Substitutions in an antibody Fv designed against SdhE

The target was the FAD assembly factor SdhE from Gammaproteobacteria.

Target sequence: MSNTPANDGRLRWLLRRGMKELDVLMERYYASRFAQAPVEEKAAFLRLVTLAEDPDIWAWVMGHEAVPAEYEALIEQLRIHR

Starting Fv, with heavy (H:) and light (L:) chains each numbered sequentially and target residues left unprefixed below: VH: EVQLQESGAELMKPGASVKISCKATGYIGTRNIWEWIKQRPGHSLEWIGEIDANFDEKYYNEKVKGKVTFTADASSNTAYMQLSSLTSEDSAVYYCARYAPNNIYWGQGTTLTVSS VL: DIELTQSPATLSVTPGDSVSLSCRASQSLLGQLHWYQQKSHESPRLLIKYVTDRSSGIPSRFSGSGSGTDFTLSINSVETEDFGVYFCQQELNIPFTFGGGTKLDIK

Co-folded model of the target and the binder:
């Protein structure tokens, strides 16, 4: 059984970035991938939505900037679910 | 460098209300989430709750529901926590913290003393 | 609420010793665990975020490890400025919670 956050409402609140492209990206990933993702990828996603800045996330997804090691697998999945 | 500056120490009587402020300076990024933490003398840290000033979303620890109110002024990068109906159980150091790019920053703490 | 149990409650050591502080969670944290140091009359200082990520300015003698429910803060060759209380904190679910602390004392 995979662990899921008990505060699903707070997590969905954190997914709201105020940039349409990121809002869609975060929601699609959460809806289609998060529950089945490996533990390490889930951990990276929770960290990303909390600490990462919107311009950085977008630059990583678009391939404009190098992806930090802790986010490499996650960003690849975000690109797929784009 | 991000710095969080809290308002100064308060000496209050039971039944009063107090409002603690926390002002951020430096580059704080696009996330605008403020955390509040209580620490009674000799005790561990206790999370009070959080506010996202961008969307006016708030979450309170159930233990403080009705005691605490969060507000924020995004234009001045300042968050506020009001405590009402003070009792001696509210005597503690109150910390603010917030997320900034790739880090979590803490204020210096505000000591609140409630005495009869 | 997620309960964090830290052990030992107190650890007495000589400078130069290496130590490990334990934090055990009541449920899997998905890596949402941080370590803080608090010295007397000071605010908490973030040491390690997300289990292993050492915060800026933190000496390399501090390291974090663990997964799931079991986490460890390691201090290699304790220095005199390291004495104080160490807290773990989970950030998976609100209310966020802290462990009871481990006090690191001189012998």
């Amino acid at each position: 059984m995979s662990n899921t956050p008990a505060n699903d409402g707070r997590l969905r609140w954190l997914l709201r970035r105020g940039m349409k492209e990121l809002d869609v990206l975060m929601e699609r990933y959460y809806a289609s991938r998060f529950a089945q993702a490996p533990v390490e990828e889930k951990a990276a996603f929770l960290r990303l939505v909390t600490l990462a800045e919107d311009p950085d996330i977008w630059a990583w997804v678009m391939g404009h900037e190098a992806v930090p090691a802790e986010y490499e697998a996650l960003i690849e999945q975000l690109r797929i679910h784009r | 460098e991000v710095q969080l500056q809290e308002s100064g120490a308060e000496l209050m009587k039971p039944g009063a209300s107090v409002k603690i402020s926390c002002k951020a300076t430096g580059y704080i990024g696009t996330r605008n989430i403020w955390e509040w933490i209580k620490q009674r003398p000799g005790h561990s840290l206790e999370w009070i709750g959080e506010i996202d000033a961008n969307f006016d979303e708030k979450y309170y620890n159930e233990k403080v529901k009705g005691k605490v109110t969060f507000t924020a002024d995004a234009s001045s990068n300042t968050a506020y926590m009001q405590l009402s109906s003070l009792t001696s159980e509210d005597s503690a150091v109150y910390y603010c913290a917030r997320y900034a790019p790739n880090n979590i920053y803490w204020g210096q703490g505000t000591t609140l003393t409630v005495s009869s | 609420d997620i309960e964090l149990t830290q052990s030992p409650a107190t650890l007495s050591v000589t400078p130069g010793d290496s130590v490990s502080l334990s934090c055990r969670a009541s449920q899997s944290l998905l890596g949402q665990l941080h370590w803080y140091q608090q010295k007397s009359h000071e605010s908490p200082r973030l040491l390690i975020k997300y289990v292993t990520d050492r915060s800026s300015g933190i000496p390399s003698r501090f390291s974090g490890s663990g997964s799931g429910t079991d986490f460890t803060l390691s201090i290699n060759s304790v220095e005199t400025e390291d004495f104080g209380v160490y807290f773990c904190q989970q950030e998976l679910n609100i209310p966020f919670t802290f462990g009871g602390g481990t006090k690191l004392d001189i012998k």

All structures and effects described here were predicted by computation and evaluated at the binding interface, not measured.

Round 1 combined H:F55N, H:Y99H and L:L92V, and ranked about level with the starting design, which remained the baseline. In CDR-H2, the asparagine gave up the phenylalanine's packing against R16 and only grazed W13. In CDR-H3, histidine kept the tyrosine's contact with T50 but not with L51. The CDR-L3 valine exchanged packing against P5 for a backbone hydrogen bond to N7, which may have offset those losses.

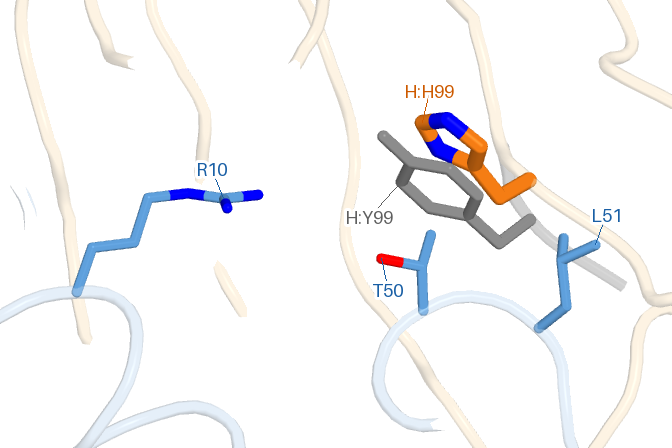
H:Y99H near R10, T50 and L51, with the old side chain gray, the new one orange and target residues blue. Only one of the repeated predictions is pictured each time, with dashes for its possible hydrogen bonds; the text follows the consensus of the predictions, so the two can differ.

Round 2 tested L:L30F in CDR-L1, and predicted affinity was essentially unchanged. Leucine had lain against N3 and L46. The larger ring kept N3 and reached P5, V39 and K42, but left L46, while L:I94 lost its packing against R10. The position apparently had room for a different hydrophobic shape without rewarding it, and the substitution was dropped.

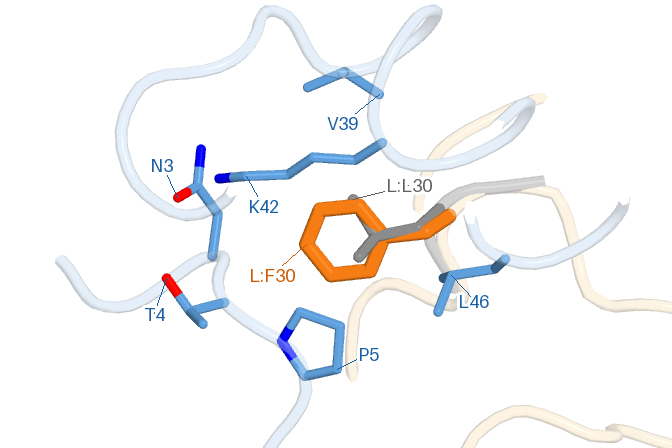
L:L30F among N3, P5, V39, K42 and L46.

Round 3 made L:L30V, L:Y50T and L:L92I, and ranked far worse. The original residues had touched N3 and L46, R47, and P5, respectively. All were replaced by beta-branched side chains, with a loss of reach at L:30 and L:50. The complex could not be modelled reliably, so there were no new contacts to interpret, and the set was discarded.

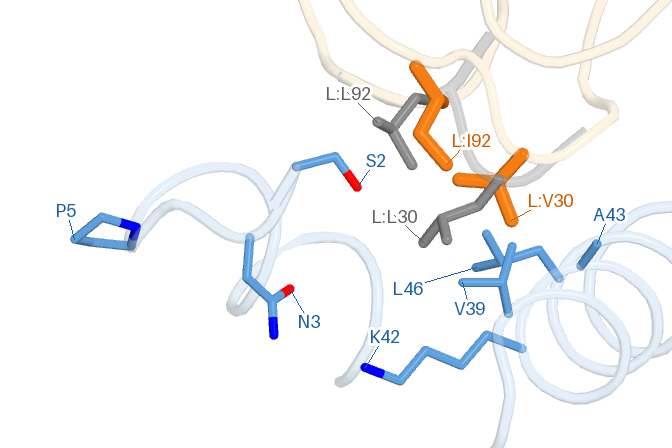
L:L30V and L:L92I with N3, P5, V39 and L46.

Round 4 introduced H:G29H, H:R31H and L:F96W, and predicted affinity decreased. In CDR-H1, H:H29 added hydrogen bonds to E53 and the L51 backbone. H:H31 replaced the arginine's bond to the L14 backbone with bonds to R17 and the V49 backbone, easing a like-charge pairing with R17. However, the CDR-L3 tryptophan only brushed R10, where phenylalanine had packed, and L:Q32 lost its bond to the A43 backbone. The new hydrogen bonds apparently did not compensate, and the baseline stood.

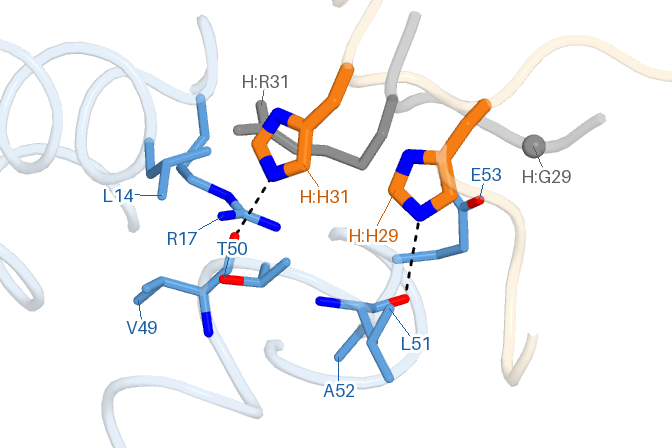
H:R31H and H:G29H beside L14, R17, V49, L51 and E53.

Round 5 tested H:D52N alone, and predicted affinity increased. This CDR-H2 residue rested against W13 both before and after, so the contacts did not explain the gain. A neutral amide plausibly cost less to bury against the indole than a carboxylate did, particularly with the acidic H:E50 and H:E57 nearby. This design became the baseline.

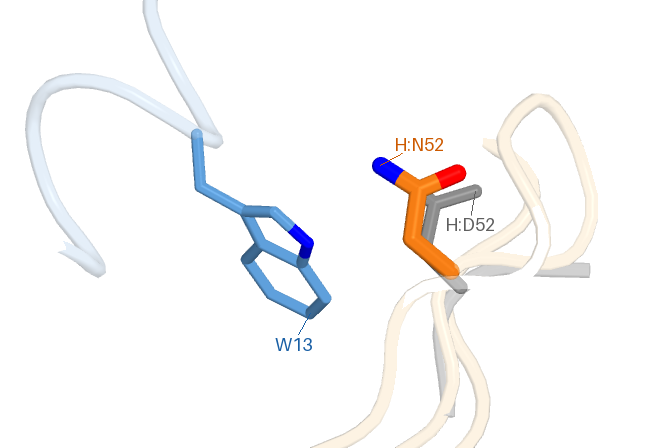
H:D52N against W13.

Round 6 brought together H:N102L, L:L30I and L:G31L, and predicted affinity was much lower. Position H:102 stayed at the margin of L51. L:L30 had packed against V39 and L46, but isoleucine found no stable partner, and the leucine replacing the noncontacting glycine only skimmed A43 and L46. The L:Q32 bond to A43 also disappeared. Added bulk or lost glycine flexibility may have displaced CDR-L1 from this helix. None of the substitutions was kept.

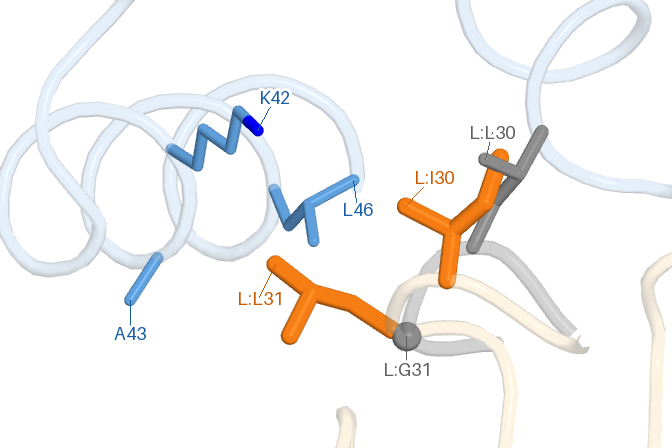
L:L30I and L:G31L near K42, A43 and L46, with the old binder laid onto the new pose.

Round 7 combined H:A100G, H:N102L and L:L30I, with no appreciable change in rank. The CDR-H3 substitutions affected only marginal contacts with L51. This time L:I30 settled against K42, A43 and L46, instead of leucine's V39 and L46. Since this set shared H:N102L and L:L30I with round 6, suspicion for that loss fell on L:G31L, although H:A100G also differed. The baseline was retained.

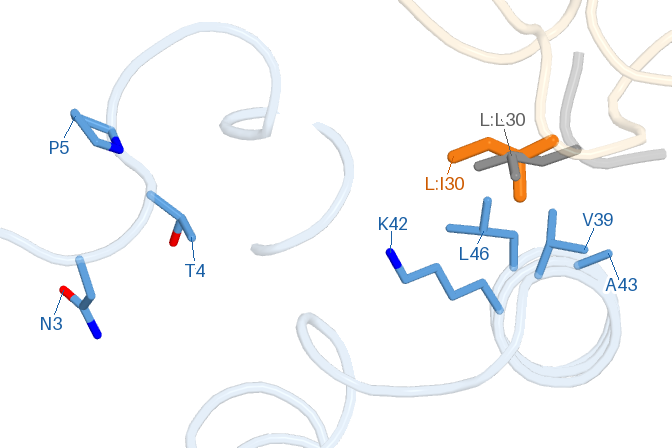
L:L30I with V39, K42, A43 and L46.

Round 8 made H:G29L, L:D53E and L:N93D, a set expected to hurt binding badly. The leucine packed against E53, which glycine had hardly reached. In CDR-L2, glutamate preserved the salt bridge to R47 but lost the aspartate's packing there and came near the like-charged E70. L:D93 traded contacts with P5 and A6 for packing and a hydrogen bond at N7. Charge repulsion and a shifted CDR-L3 were both possible causes, and the set was rejected.

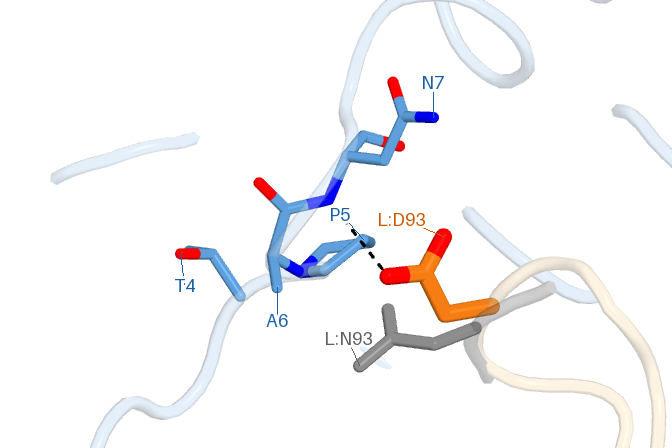
L:N93D beside P5, A6 and N7.

Round 9 joined H:A100G, L:L30I and L:N93Q, and ranked better. H:G100 remained peripheral, near L51 and E53. L:I30 lay against V39, K42 and A43 rather than V39 and L46, and L:Q93 packed against S2, giving up the asparagine's contacts with P5 and A6. The comparison with round 7 suggested a role for the longer amide reaching toward the target's N-terminus, but that round had also carried H:N102L, so the credit remained shared. All three substitutions entered the baseline.

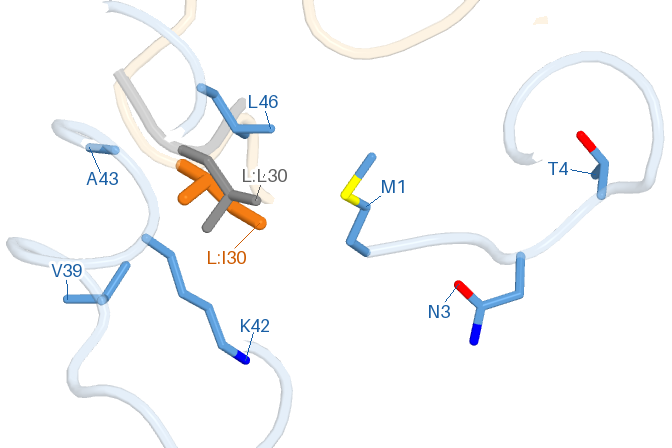
L:L30I with V39, K42, A43 and L46.

Round 10 tried H:I33Y, H:Y99L and H:P101I, and predicted affinity was lower. The CDR-H1 tyrosine contacted L14 where isoleucine had contacted W13. H:L99 still covered T50 and L51, and H:I101 still met E53. Elsewhere, H:N102 gained a backbone hydrogen bond with L51, while H:R31 lost its bond to the T50 backbone and L:I94 left A6. These mixed changes pointed to no single cause, and the baseline was unchanged.

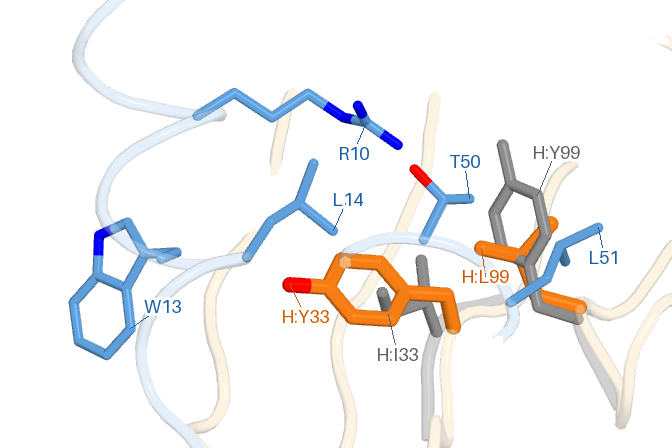
H:Y99L and H:I33Y with W13, L14, T50 and L51.

Round 11 combined H:Y27L, H:R31S and L:Y50W, and predicted affinity decreased sharply. Position H:27 lost only a faint contact with E53, and tryptophan retained the tyrosine's packing against R47 and L51. The clearest loss was at H:31, where arginine had hydrogen-bonded to the backbone of L14, V49 and T50, and the short serine merely grazed E53. Those bonds probably outweighed the arginine's repulsion from R17, though the substitution was not isolated. The set was dropped.

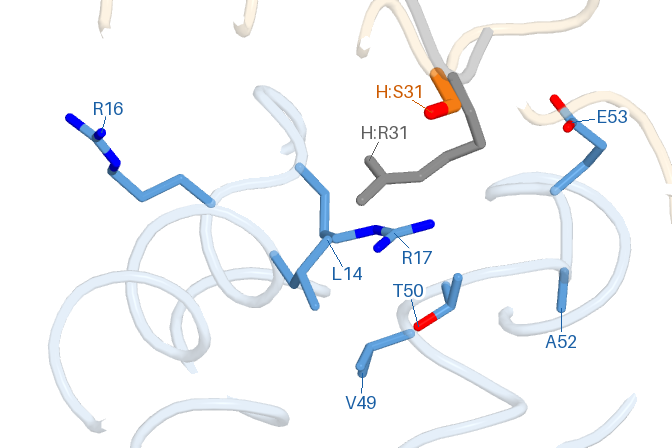
H:R31S near L14, R17, V49, T50 and E53.

Round 12 made the reversions H:N52D, H:G100A and L:I30L, and ranked worse. The aspartate still touched W13, and the alanine stayed at the edge of L51. Leucine returned to V39 and L46, leaving K42 and A43, and H:R31 lost its bond to T50. The result agreed with the preference for a neutral H:52 in round 5, without establishing what the other positions contributed. The baseline kept its residues.

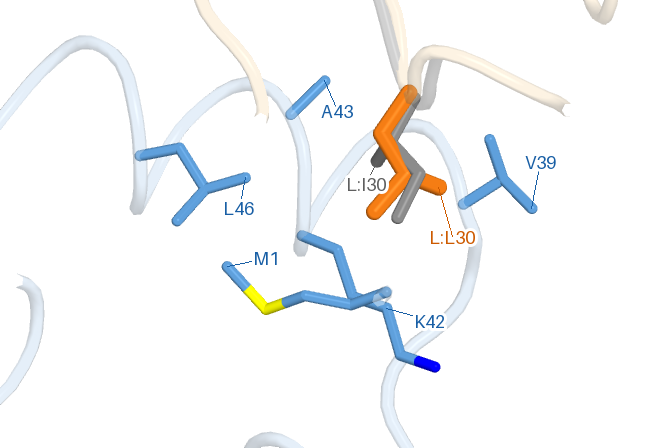
L:I30L with V39, K42, A43 and L46.

Round 13 introduced H:E50D, H:F55Q and H:Y99E, and ranked much worse. The shorter CDR-H2 acid held its salt bridge to R10 but no longer packed against it. Glutamine exchanged the phenylalanine's contact with R16 for a hydrogen bond to W13. H:E99 lost T50 and put a charge against the hydrophobic L51. Because the neutral replacements at H:55 and H:99 in round 1 had been tolerated, burying this charge or shortening H:50 seemed likelier causes than losing the original rings. Nothing was carried forward.

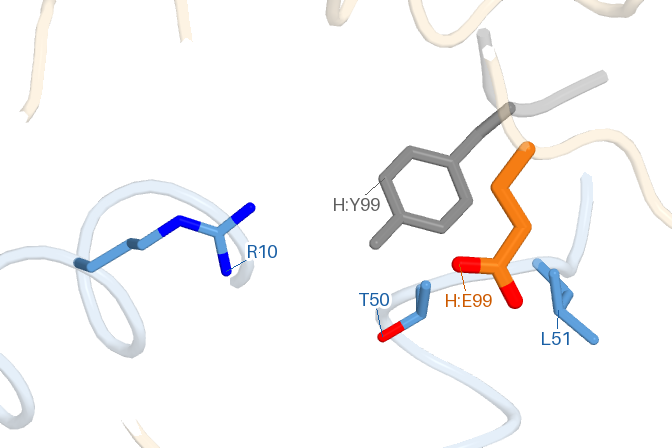
H:Y99E near R10, T50 and L51.

Round 14 made H:N32G, H:N102L and H:N103D, which together were expected to help binding. H:32 had no persistent target contact in either form, and the CDR-H3 positions lost their faint contacts with L51. The salt bridge from H:E35 to R10 also went, as did packing of H:N52 against W13 and L:K49 against L51. The contacts therefore did not account for the gain, which may have come from loop conformation. This design became the baseline.

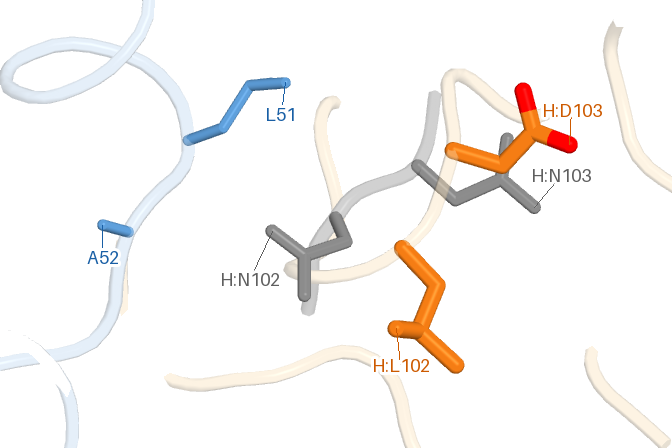
H:N102L and H:N103D near L51 and A52.

Round 15 tested H:P101N, and predicted affinity decreased. Proline had packed against E53, whereas asparagine scarcely reached it. Contacts in CDR-H2 also shifted, with H:E50 and H:N52 meeting W13 as H:F55 left it, and H:E57 forming a salt bridge to R16. The proline probably supplied both a compact nonpolar surface and a restraint on CDR-H3, and it was retained.

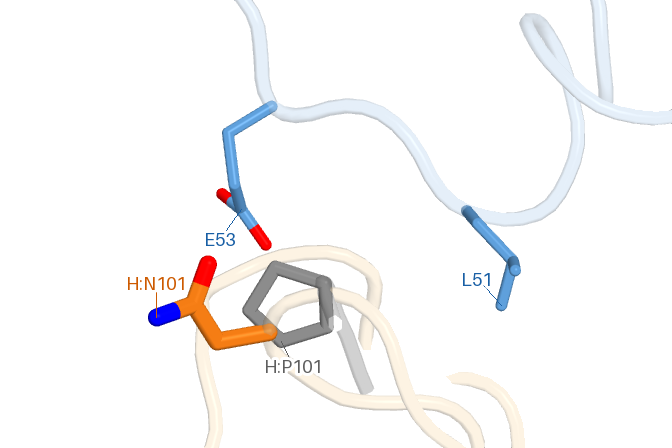
H:P101N beside L51 and E53.

Round 16 tested L:Y50V, and predicted affinity was far lower. The CDR-L2 tyrosine had spanned R47 and L51, but valine reached only R47. L:Q32 also lost its bond to A43, and CDR-H2 shifted as in round 15. A broad aromatic face seemed necessary to cover this stretch of helix, consistent with the poor result for the set containing threonine in round 3. Tryptophan had kept the span in round 11, but the accompanying substitutions obscured its effect. Tyrosine stayed.

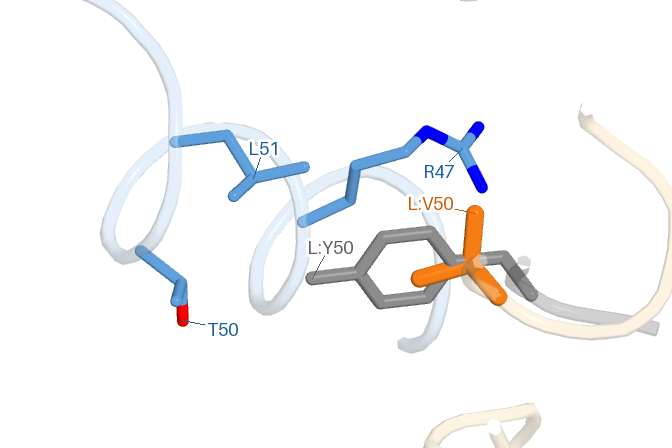
L:Y50V with R47, T50 and L51.

Round 17 made H:A53G and ranked about the same as the baseline. Neither residue at this CDR-H2 position made lasting contact with the target, so removing the methyl group had little to disturb. Alanine was kept.

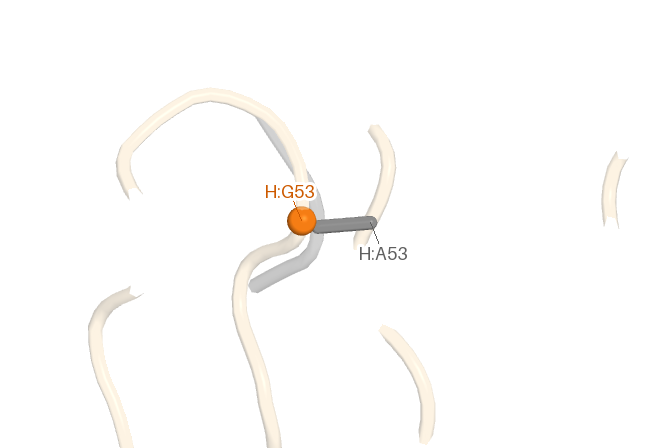
H:A53G, with no target residue close enough to be drawn.

Round 18 made H:D56G, and predicted affinity hardly moved. This CDR-H2 position also lacked a stable target contact before and after. Unlike the charge at H:52, this one appeared to matter little, and the substitution was not adopted.

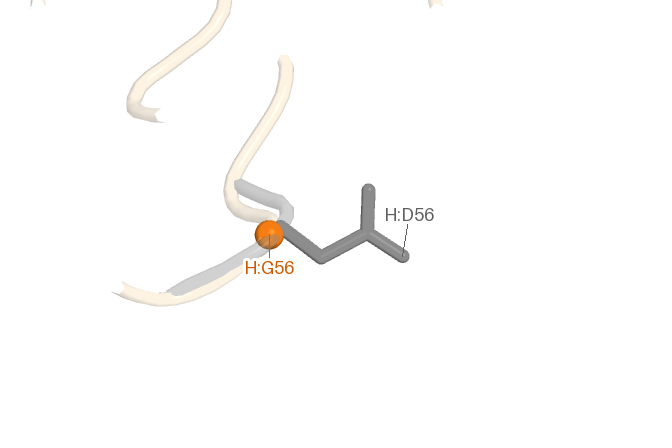
H:D56G, with no target residue near enough to show.

The best design was the round 14 baseline, carrying H:N32G, H:D52N, H:A100G, H:N102L, H:N103D, L:L30I and L:N93Q. It ranked far better than the start, and its interface was predicted with confidence.

Final sequence: VH: EVQLQESGAELMKPGASVKISCKATGYIGTRGIWEWIKQRPGHSLEWIGEINANFDEKYYNEKVKGKVTFTADASSNTAYMQLSSLTSEDSAVYYCARYGPLDIYWGQGTTLTVSS VL: DIELTQSPATLSVTPGDSVSLSCRASQSLIGQLHWYQQKSHESPRLLIKYVTDRSSGIPSRFSGSGSGTDFTLSINSVETEDFGVYFCQQELQIPFTFGGGTKLDIK

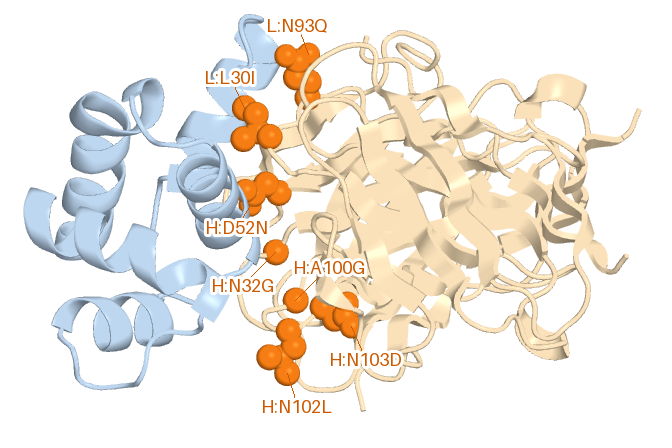
The whole final complex, with the target pale blue, the binder pale orange and side chains that differ from the start as orange spheres.

Along the target helix bearing A43 to L51, the predictions favored broad side chains with nonpolar surface. The firmest evidence was for tyrosine at L:50 across R47 and L51, and for proline at H:101 against E53 just beyond the helix. Around them, H:Y99 covered T50 and L51, L:D53 paired with R47, L:Q32 bonded to the A43 backbone, and a hydrophobic L:30 lay against K42 and A43. H:T30 hydrogen-bonded to E53, while the long H:R31 reached the backbone of L14 and V49.

On the helix bearing R10 and W13, the favored arrangement was glutamate at H:50 for the R10 salt bridge, with H:Y59, L:I94 and L:F96 packed around that arginine. H:F55 covered W13 and R16, and neutral asparagine was preferred to aspartate at H:52. Glutamine at L:93, reaching M1 and N7, and the changes at H:32, H:100, H:102 and H:103 had support only in combination.

The predictions argued most directly against a small side chain at L:50, asparagine at H:101 and restoring the charge at H:52. With less certainty, because they were tried in groups, they also disfavored bulk at L:31, shortening H:31 or H:50, a charge at H:99 and lengthening L:D53 toward E70. New hydrogen bonds did not reliably raise predicted affinity when existing packing was lost alongside them.